Binding Acyl Carrier Protein with a Nanobody

The target was acyl carrier protein: MSEQKYSDLIRNFIVDNFLFGDDSQLKNDTPLFEKGIIDSTGVLELVSFIEENYKITILDDELVQDNFSSISSIEKFLQNKLNNKNS

The starting nanobody, numbered sequentially along its chain, was: EVQLVESGGGLVQPGGSLRLSCAASGFTSRPLTFGWFRQAPGQEREFVALIRTSDGRTDYSDSAKGRFTISRDNAKNTVYLQMNSLKPEDTGVYFCAADFLLLTEVDESWFEYWGQGTQVTVSS

Folding the sequences together gives this model.
């Protein structure tokens, strides 16, 4: 799967579930926690979405704020997870 | 319904000990970070201790180090704060807090769930 495909799915999930469809202020480096876009409950919802759509298991040790602080952080984390799964 | 219920507070003389308990229930996912905070009248709530369930790491405020111990009982989903060598400045309401993420900061704004608090009074 390409990096852009992951970005589109993650971005759309955040826009639809946390921004009520309004993506006008969302950039890949937007700080999701500091802007109040996502909270710990929202991360759990995003993790369920990721696990279902990419058929991976996100471990308890990986549920740290830094992995979910922005779209860019989520994409980097997901890319690393998928590279390990495919290796 | 998510609940955190603190108990074990009370009145104690300086140099005494108390053991606080925090019983967690109603969580749909197991919290990965538990913490204790305290608040004296007219002051901001301040960090006391935390424990992370995945790696067992604990952190303490400077005022708690060497005197307080945070621990948990996985079987009972309960977190404890053993407080020894208590001082009058330890007086306050002690709150249990929890979050489902492994928190790297001790800022109270990152904890999503809070108990109602238990009073600890250390008086000479």
């Amino acid at each position: 799967m390409s990096e852009q495909k992951y970005s589109d799915l993650i971005r759309n999930f955040i826009v639809d579930n946390f921004l009520f469809g309004d993506d006008s202020q969302l950039k890949n480096d937007t700080p999701l926690f500091e802007k109040g876009i996502i909270d710990s409950t929202g991360v759990l919802e995003l993790v369920s979405f990721i696990e279902e759509n990419y058929k991976i298991t996100i471990l308890d040790d990986e549920l740290v704020q830094d992995n979910f602080s922005s779209i860019s952080s989520i994409e980097k984390f997901l890319q690393n997870k998928l590279n390990n799964k495919n290796s | 319904e998510v609940q955190l219920v603190e108990s074990g507070g009370g009145l104690v003389q300086p140099g005494g000990s108390l053991r606080l308990s925090c019983a967690a229930s109603g969580f749909t996912s197991r919290p990965l970070t538990f913490g204790w905070f305290r608040q004296a009248p007219g002051q901001e709530r301040e960090f006391v201790a935390l424990i992370r369930t995945s790696d067992g790491r604990t952190d303490y405020s400077d005022s708690a180090k060497g005197r307080f111990t945070i621990s948990r009982d996985n079987a009972k989903n309960t977190v404890y704060l053993q407080m020894n060598s208590l001082k009058p400045e330890d007086t306050g309401v002690y709150f249990c807090a929890a979050d489902f993420l492994l928190l790297t900061e001790v800022d109270e704004s990152w904890f999503e769930y809070w108990g109602q608090g238990t009073q600890v009074t250390v008086s000479s």

None of these binders was made or tested, so every structure and binding effect is a prediction.

The first design changed Ser29 to Ala and Leu32 to Ile, both in the binder's CDR1 loop. The starting nanobody had no reliable placement on the target, so the partners of these residues were unknown. Modelled in complex with the target, the variant was seemingly a weaker binder. It could not be placed reliably either, and the starting sequence remained the running best.

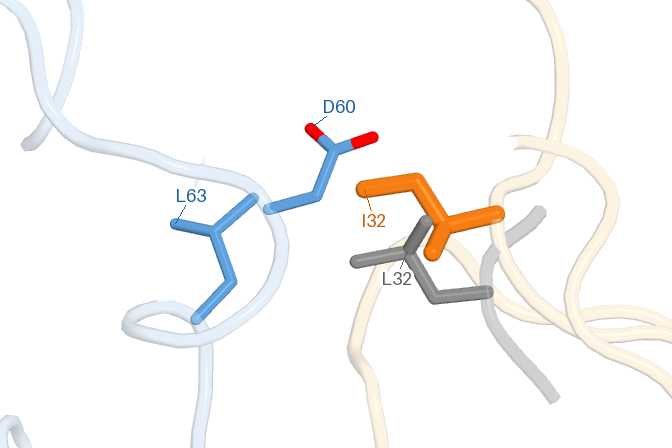
Binder Leu32 to Ile is shown with target Asp60 and Leu63, with the old side chain in gray, the new one in orange and the target residues in blue. Here and below, any dashes link polar atoms that lie close in one sampled model; the text follows the consensus of the predictions, so the two can differ.

The second design changed Leu102 to Glu and Trp110 to Phe in the binder's CDR3, where the contacts were also unknown. Applied to the running best, the pair was predicted to be roughly binding-neutral. No clear binding mode emerged to explain this, and neither swap was kept.

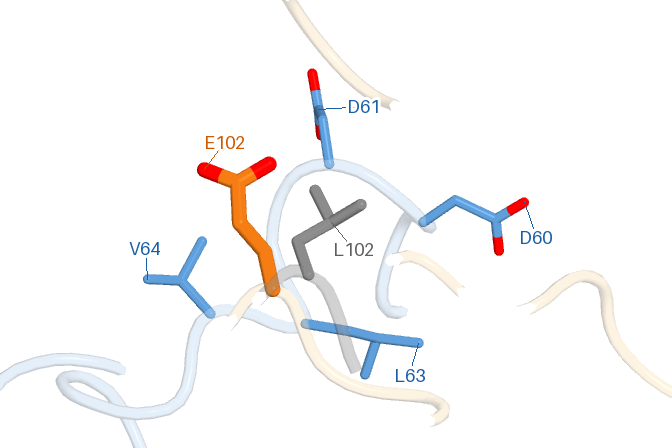
Binder Leu102 to Glu is shown with target Asp60, Asp61, Leu63 and Val64.

The third design changed Glu112 to Arg, reversing the charge of a CDR3 residue with no established partner. The computed verdict was that the swap destabilized binding. The geometry remained too uncertain to suggest a reason, and glutamate stayed.

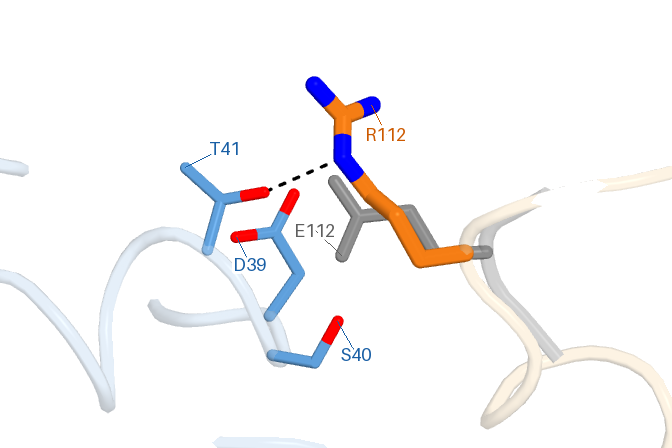
Binder Glu112 to Arg is shown with target Asp39, Ser40 and Thr41.

The fourth design changed Leu101 to His, at another CDR3 position with undefined contacts. Built from the running best, this variant was predicted to be the weaker binder and was set aside. Histidine is more polar than leucine, but without a dependable structure the loss could not be tied to any contact.

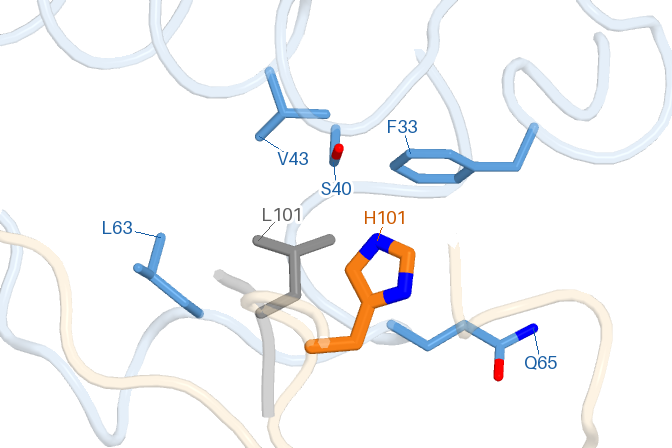
Binder Leu101 to His is shown with target Phe33, Ser40, Val43, Leu63 and Gln65.

The fifth design combined Ser29 to Val with Leu101 to Phe, enlarging binder residues whose partners were still unknown. In the modelled complex, the variant seemed to bind more weakly. Its placement was again unresolved, neither swap could be blamed separately, and both were dropped.

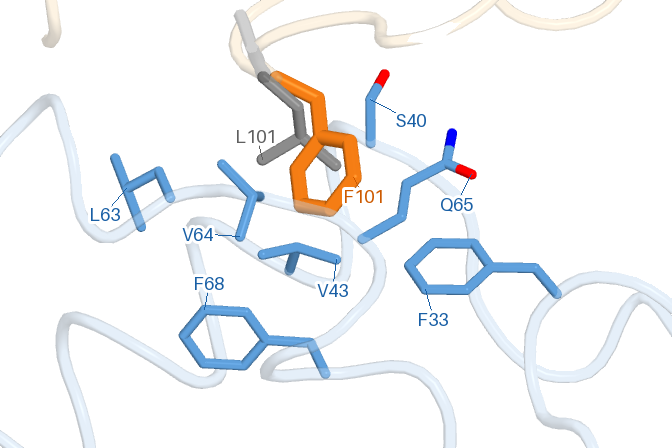
Binder Leu101 to Phe is shown with target residues including Phe33, Val43, Leu63 and Phe68.

The sixth design changed Leu102 to Ile, at a CDR3 position whose contacts remained undefined. Applied to the running best, the swap was predicted to favor binding, and it was carried forward. The nanobody now took up a definite position, with Ile102 resting against target Asp61 and Val64 and its backbone hydrogen bonded to the backbones of target Leu63 and Gln65. Isoleucine branches at the beta carbon and tends to favor an extended main chain, which may have helped the loop pair with this stretch of the target.

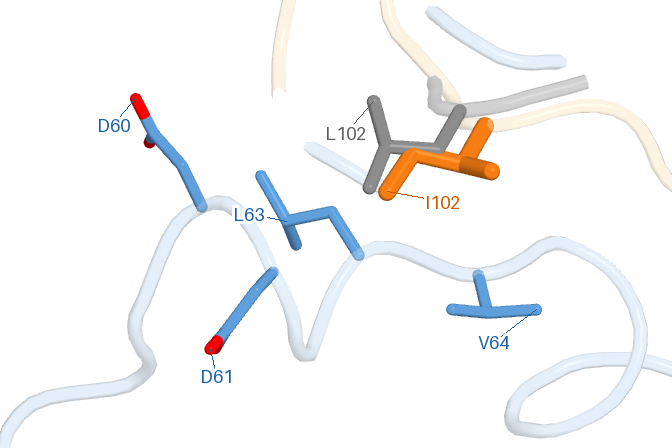
Binder Leu102 to Ile is shown with target Asp60, Asp61, Leu63 and Val64.

The seventh design changed Thr104 to Tyr in CDR3. The threonine lay against target Asp66 and hydrogen bonded to it. The change was computed to be destabilizing for binding and was not kept. The variant no longer had a well-defined position on the target. Both side chains carry a hydroxyl, but tyrosine holds it much farther out, probably too far to preserve the same bond.

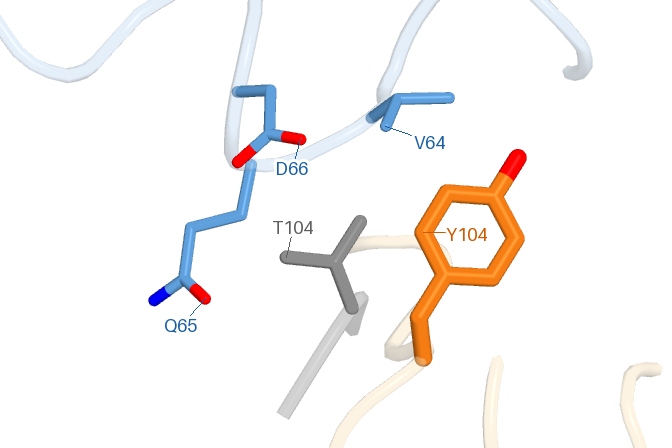
Binder Thr104 to Tyr is shown with target Val64, Gln65 and Asp66.

The eighth design changed Phe100 to Leu in CDR3, where the ring had contacted target Ser40 and Leu44. Compared with the running best from which it was built, the variant was predicted to be the stronger binder, and it took over that role. Leu100 kept the same partners, while binder Glu112 gained contact with target Asp39 and lost a hydrogen bond to target Thr41. A smaller side chain that was still hydrophobic may have fitted more comfortably against this target helix.

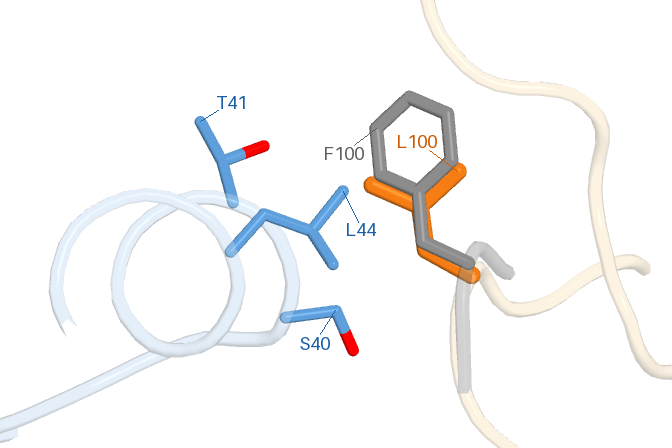
Binder Phe100 to Leu is shown with target Ser40, Thr41 and Leu44.

The ninth design changed that same binder residue, Leu100, to Thr, beside target Ser40 and Leu44. Modelled with the target, the variant appeared to be a far weaker binder, so leucine stayed. Thr100 touched only Leu44, and the return of the hydrogen bond from binder Glu112 to target Thr41 did not compensate. Threonine was probably too short and polar for a site that suited leucine better than either alternative.

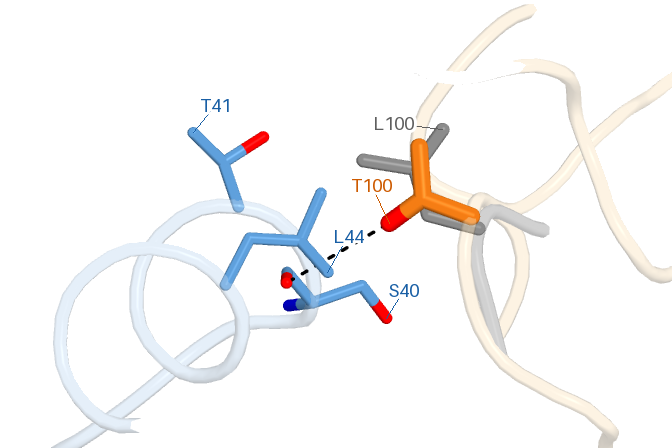
Binder Leu100 to Thr is shown with target Ser40, Thr41 and Leu44.

The tenth design changed Ser29 to Leu in CDR1, where the serine only grazed target Leu44. Applied to the running best, the swap was predicted to disfavor binding and was discarded. Leucine made no more of that contact, and binder Arg30 lost its salt bridge to target Asp60. The extra bulk may have shifted the loop at its neighbor's expense.

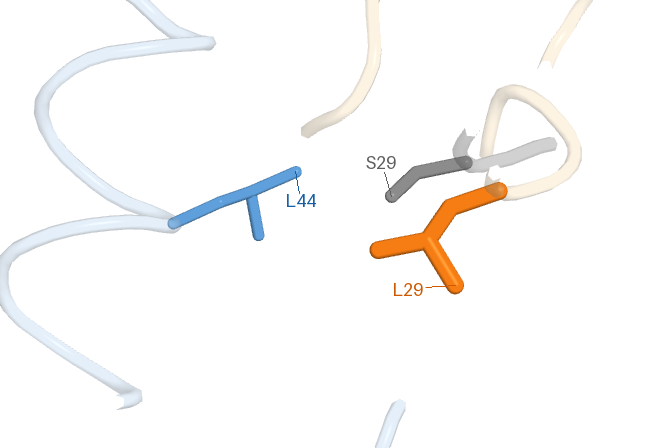
Binder Ser29 to Leu is shown with target Leu44.

The eleventh design paired Leu100 to Thr with Leu101 to Phe in CDR3. Leu100 had touched target Ser40 and Leu44, while Leu101 sat among target Phe33, Ser40, Val43 and Gln65. The computed verdict was a large destabilization of binding, and the pair was dropped. The complex no longer had a reliable arrangement. The threonine swap had been very costly alone, so the phenylalanine's share was unclear.

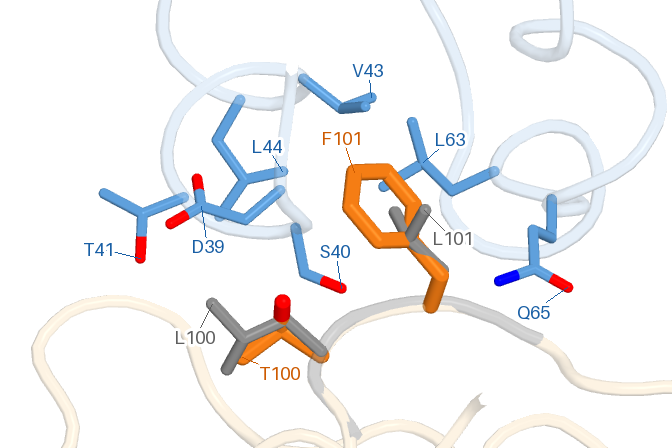
Binder Leu100 to Thr and Leu101 to Phe are overlaid on the earlier design's pose, with target residues including Ser40, Val43, Leu44 and Gln65.

The twelfth design changed Ile102 to Glu and Trp110 to His in CDR3. Besides making its backbone bonds, Ile102 had contacted target Asp61 and Val64, and Trp110 had covered target Phe33, Glu34 and Gln65. Built from the running best, this variant was predicted to be much the weaker binder and was not kept. Glu102 retained the backbone bonds and Val64 but lost Asp61. His110 touched only Gln65, forming a hydrogen bond there, and binder Asp99 lost its hydrogen bond to target Ser40. An acid near Asp61 and a smaller ring could each have hurt. Glu102 had appeared in a neutral pair earlier, but there had perhaps been no settled interface to damage then.

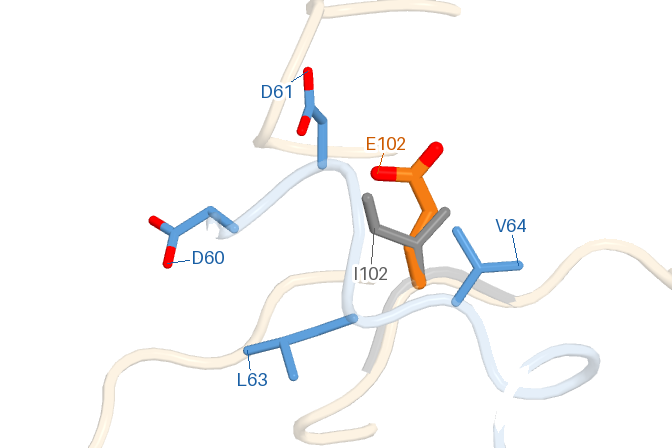
Binder Ile102 to Glu is shown with target Asp60, Asp61, Leu63 and Val64.

The thirteenth design changed Leu32 to Glu and Ile102 to Leu in the binder. Leu32 had rested on target Asp60 and Leu63, and the Ile102 side chain on target Asp61 and Val64. In the modelled complex, the variant was seemingly a far weaker binder, and it was discarded. Its position on the target became uncertain. Undoing the helpful isoleucine swap probably contributed, as might repulsion between Glu32 and target Asp60.

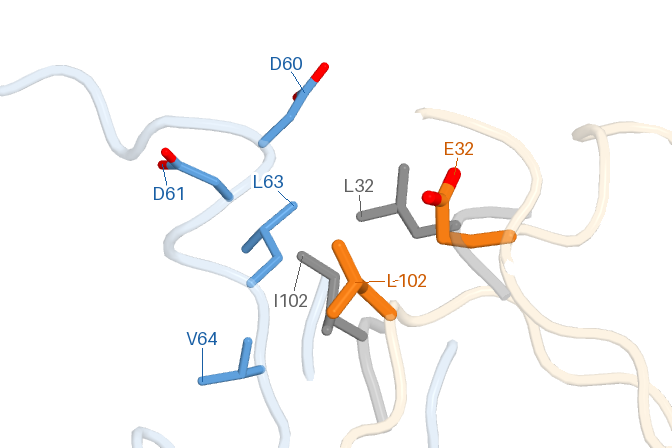
Binder Leu32 to Glu and Ile102 to Leu are shown with target Asp60, Asp61, Leu63 and Val64.

The fourteenth design changed binder Leu32 to Asn, at the same contact with target Asp60 and Leu63. Applied to the running best, the swap was predicted to disfavor binding strongly and was dropped. Asn32 scarcely reached either partner, and the salt bridge from binder Arg30 to Asp60 disappeared. Leucine likely supplied nonpolar contact that also helped hold CDR1 in place.

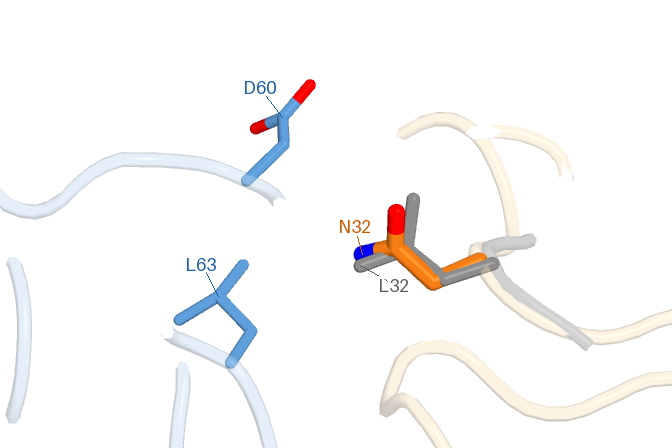
Binder Leu32 to Asn is shown with target Asp60 and Leu63.

The fifteenth design changed binder Leu32 to Lys, placing a positive charge where leucine had met target Asp60 and Leu63. The predicted verdict was destabilizing for binding, so leucine stayed. Lys32 touched Asp60 without forming a salt bridge and lost Leu63. Elsewhere, binder Ile102 gained contact with Leu63, and binder Glu112 hydrogen bonded to target Thr41. Lysine's long carbon chain may have partly substituted for leucine, which would explain a smaller loss than with asparagine.

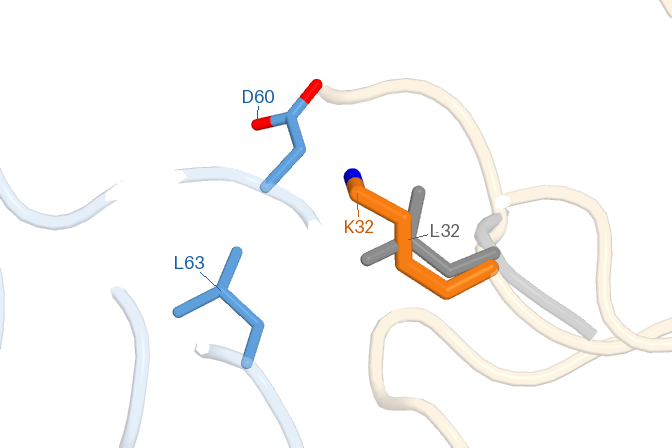
Binder Leu32 to Lys is shown with target Asp60 and Leu63.

The sixteenth design changed Arg30 to Asp and Thr104 to Tyr in the binder. Arg30 had formed the salt bridge to target Asp60, and Thr104 the hydrogen bond to target Asp66. Set against the running best, the variant was computed to be the weaker binder and was not retained. Asp30 found no lasting partner, and Tyr104 lay against target Val64 instead of Asp66, while binder Ile102 gained contact with target Leu63. Either lost polar interaction could have accounted for the decline.

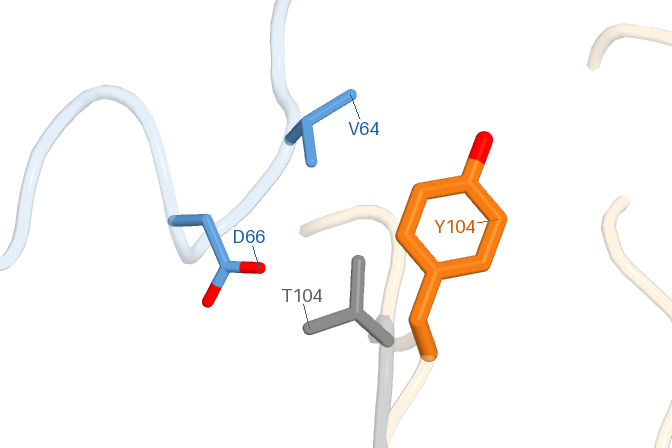
Binder Thr104 to Tyr is shown with target Val64 and Asp66.

The seventeenth design changed Glu112 to Tyr in CDR3. The glutamate had hydrogen bonded to the side chain and backbone of target Ser40, but also pressed against the like-charged target Asp39. Modelled in complex with the target, the variant seemed a weaker binder and was set aside. Tyr112 touched Asp39 and hydrogen bonded to it, giving up Ser40. Relief of the repulsion apparently did not repay the lost bonds or the added bulk.

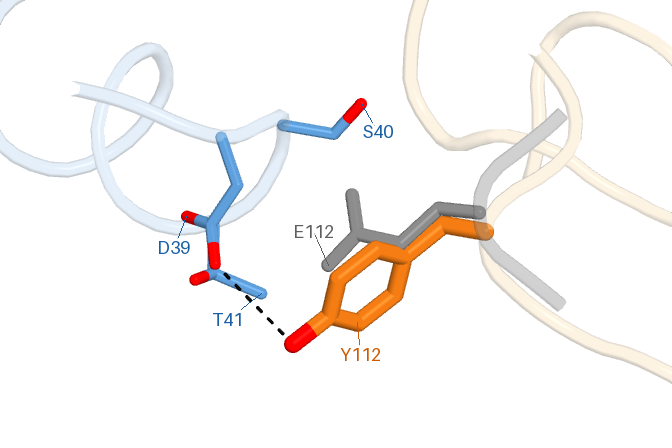
Binder Glu112 to Tyr is shown with target Asp39, Ser40 and Thr41.

The eighteenth design changed Ser54 to Val in CDR2 and Glu112 to Lys in CDR3. Ser54 had no consistent partner, while Glu112 bonded to target Ser40 beside target Asp39. Applied to the running best, the pair was predicted to favor binding, and both swaps were carried forward. Val54 settled against target Asp60 and Asp61, Lys112 traded the Ser40 bonds for a salt bridge with Asp39, and binder Ile102 gained contact with target Leu63. Added surface contact and a switch from repulsion to attraction were both plausible causes, but neither was isolated. Arginine at 112 had fared poorly in the starting nanobody, so positive charge alone was no guarantee.

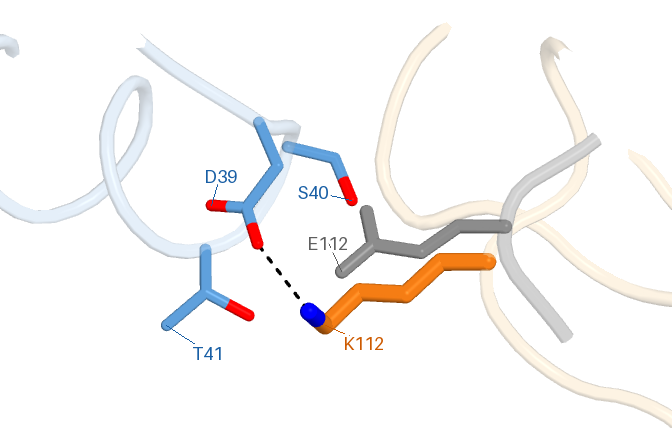
Binder Glu112 to Lys is shown with target Asp39, Ser40 and Thr41.

The nineteenth design changed Leu103 to Asn in CDR3, where leucine had leaned on target Gln65. The change was computed to destabilize binding and was not kept. Asn103 held that contact and added a hydrogen bond, and binder Trp110 gained a backbone hydrogen bond with Gln65, but binder Leu101 lost touch with target Leu63. Polar groups must shed water to bond at an interface, so the new bonds may have been worth less than the lost nonpolar contact.

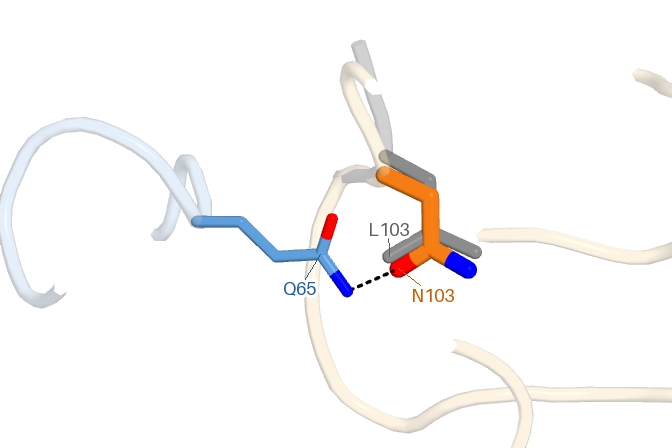
Binder Leu103 to Asn is shown with target Gln65.

The best design overall was the eighteenth, carrying Ser54 to Val, Phe100 to Leu, Leu102 to Ile and Glu112 to Lys. It was predicted to bind far better than the starting nanobody, although its modelled interface was only moderately certain.

Its sequence was: EVQLVESGGGLVQPGGSLRLSCAASGFTSRPLTFGWFRQAPGQEREFVALIRTVDGRTDYSDSAKGRFTISRDNAKNTVYLQMNSLKPEDTGVYFCAADLLILTEVDESWFKYWGQGTQVTVSS

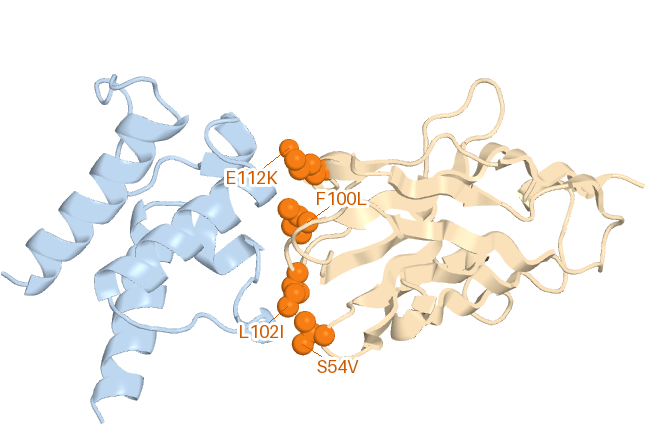
The whole final complex is shown with the target in pale blue, the binder in pale orange and the side chains that differ from the start as orange spheres.

For this target, the predictions favored an aliphatic stretch in CDR3 at the center of the interface. Binder Leu100 met target Ser40 and Leu44, binder Leu101 lay among target Phe33, Ser40, Val43, Leu63 and Gln65, and binder Leu103 covered Gln65. At binder position 102, whose backbone paired with target Leu63 and Gln65, beta-branched isoleucine was preferred to leucine. Around this core, the binder's nonpolar Leu32 rested on target Asp60 and Leu63, its Val54 on target Asp60 and Asp61, and its large Trp110 ring on target Phe33, Glu34 and Gln65.

The favored design also gave the target's acidic residues complementary partners: binder Arg30 for target Asp60, binder Lys112 for target Asp39, and the short hydroxyl-bearing binder Thr104 for target Asp66. Binder Asp99 and Tyr113 hydrogen bonded to target Ser40 and Thr41, respectively, but were never varied. The evidence for Arg30, Val54, Trp110 and Lys112 rested on contacts and paired swaps.

The predictions argued against polar replacements for the binder's leucines at 32, 100, 101 and 103, against leucine at 29, and against aromatic rings at 100, 104 and 112. They favored preserving close nonpolar fit and the existing salt bridge, even when a swap offered a new hydrogen bond.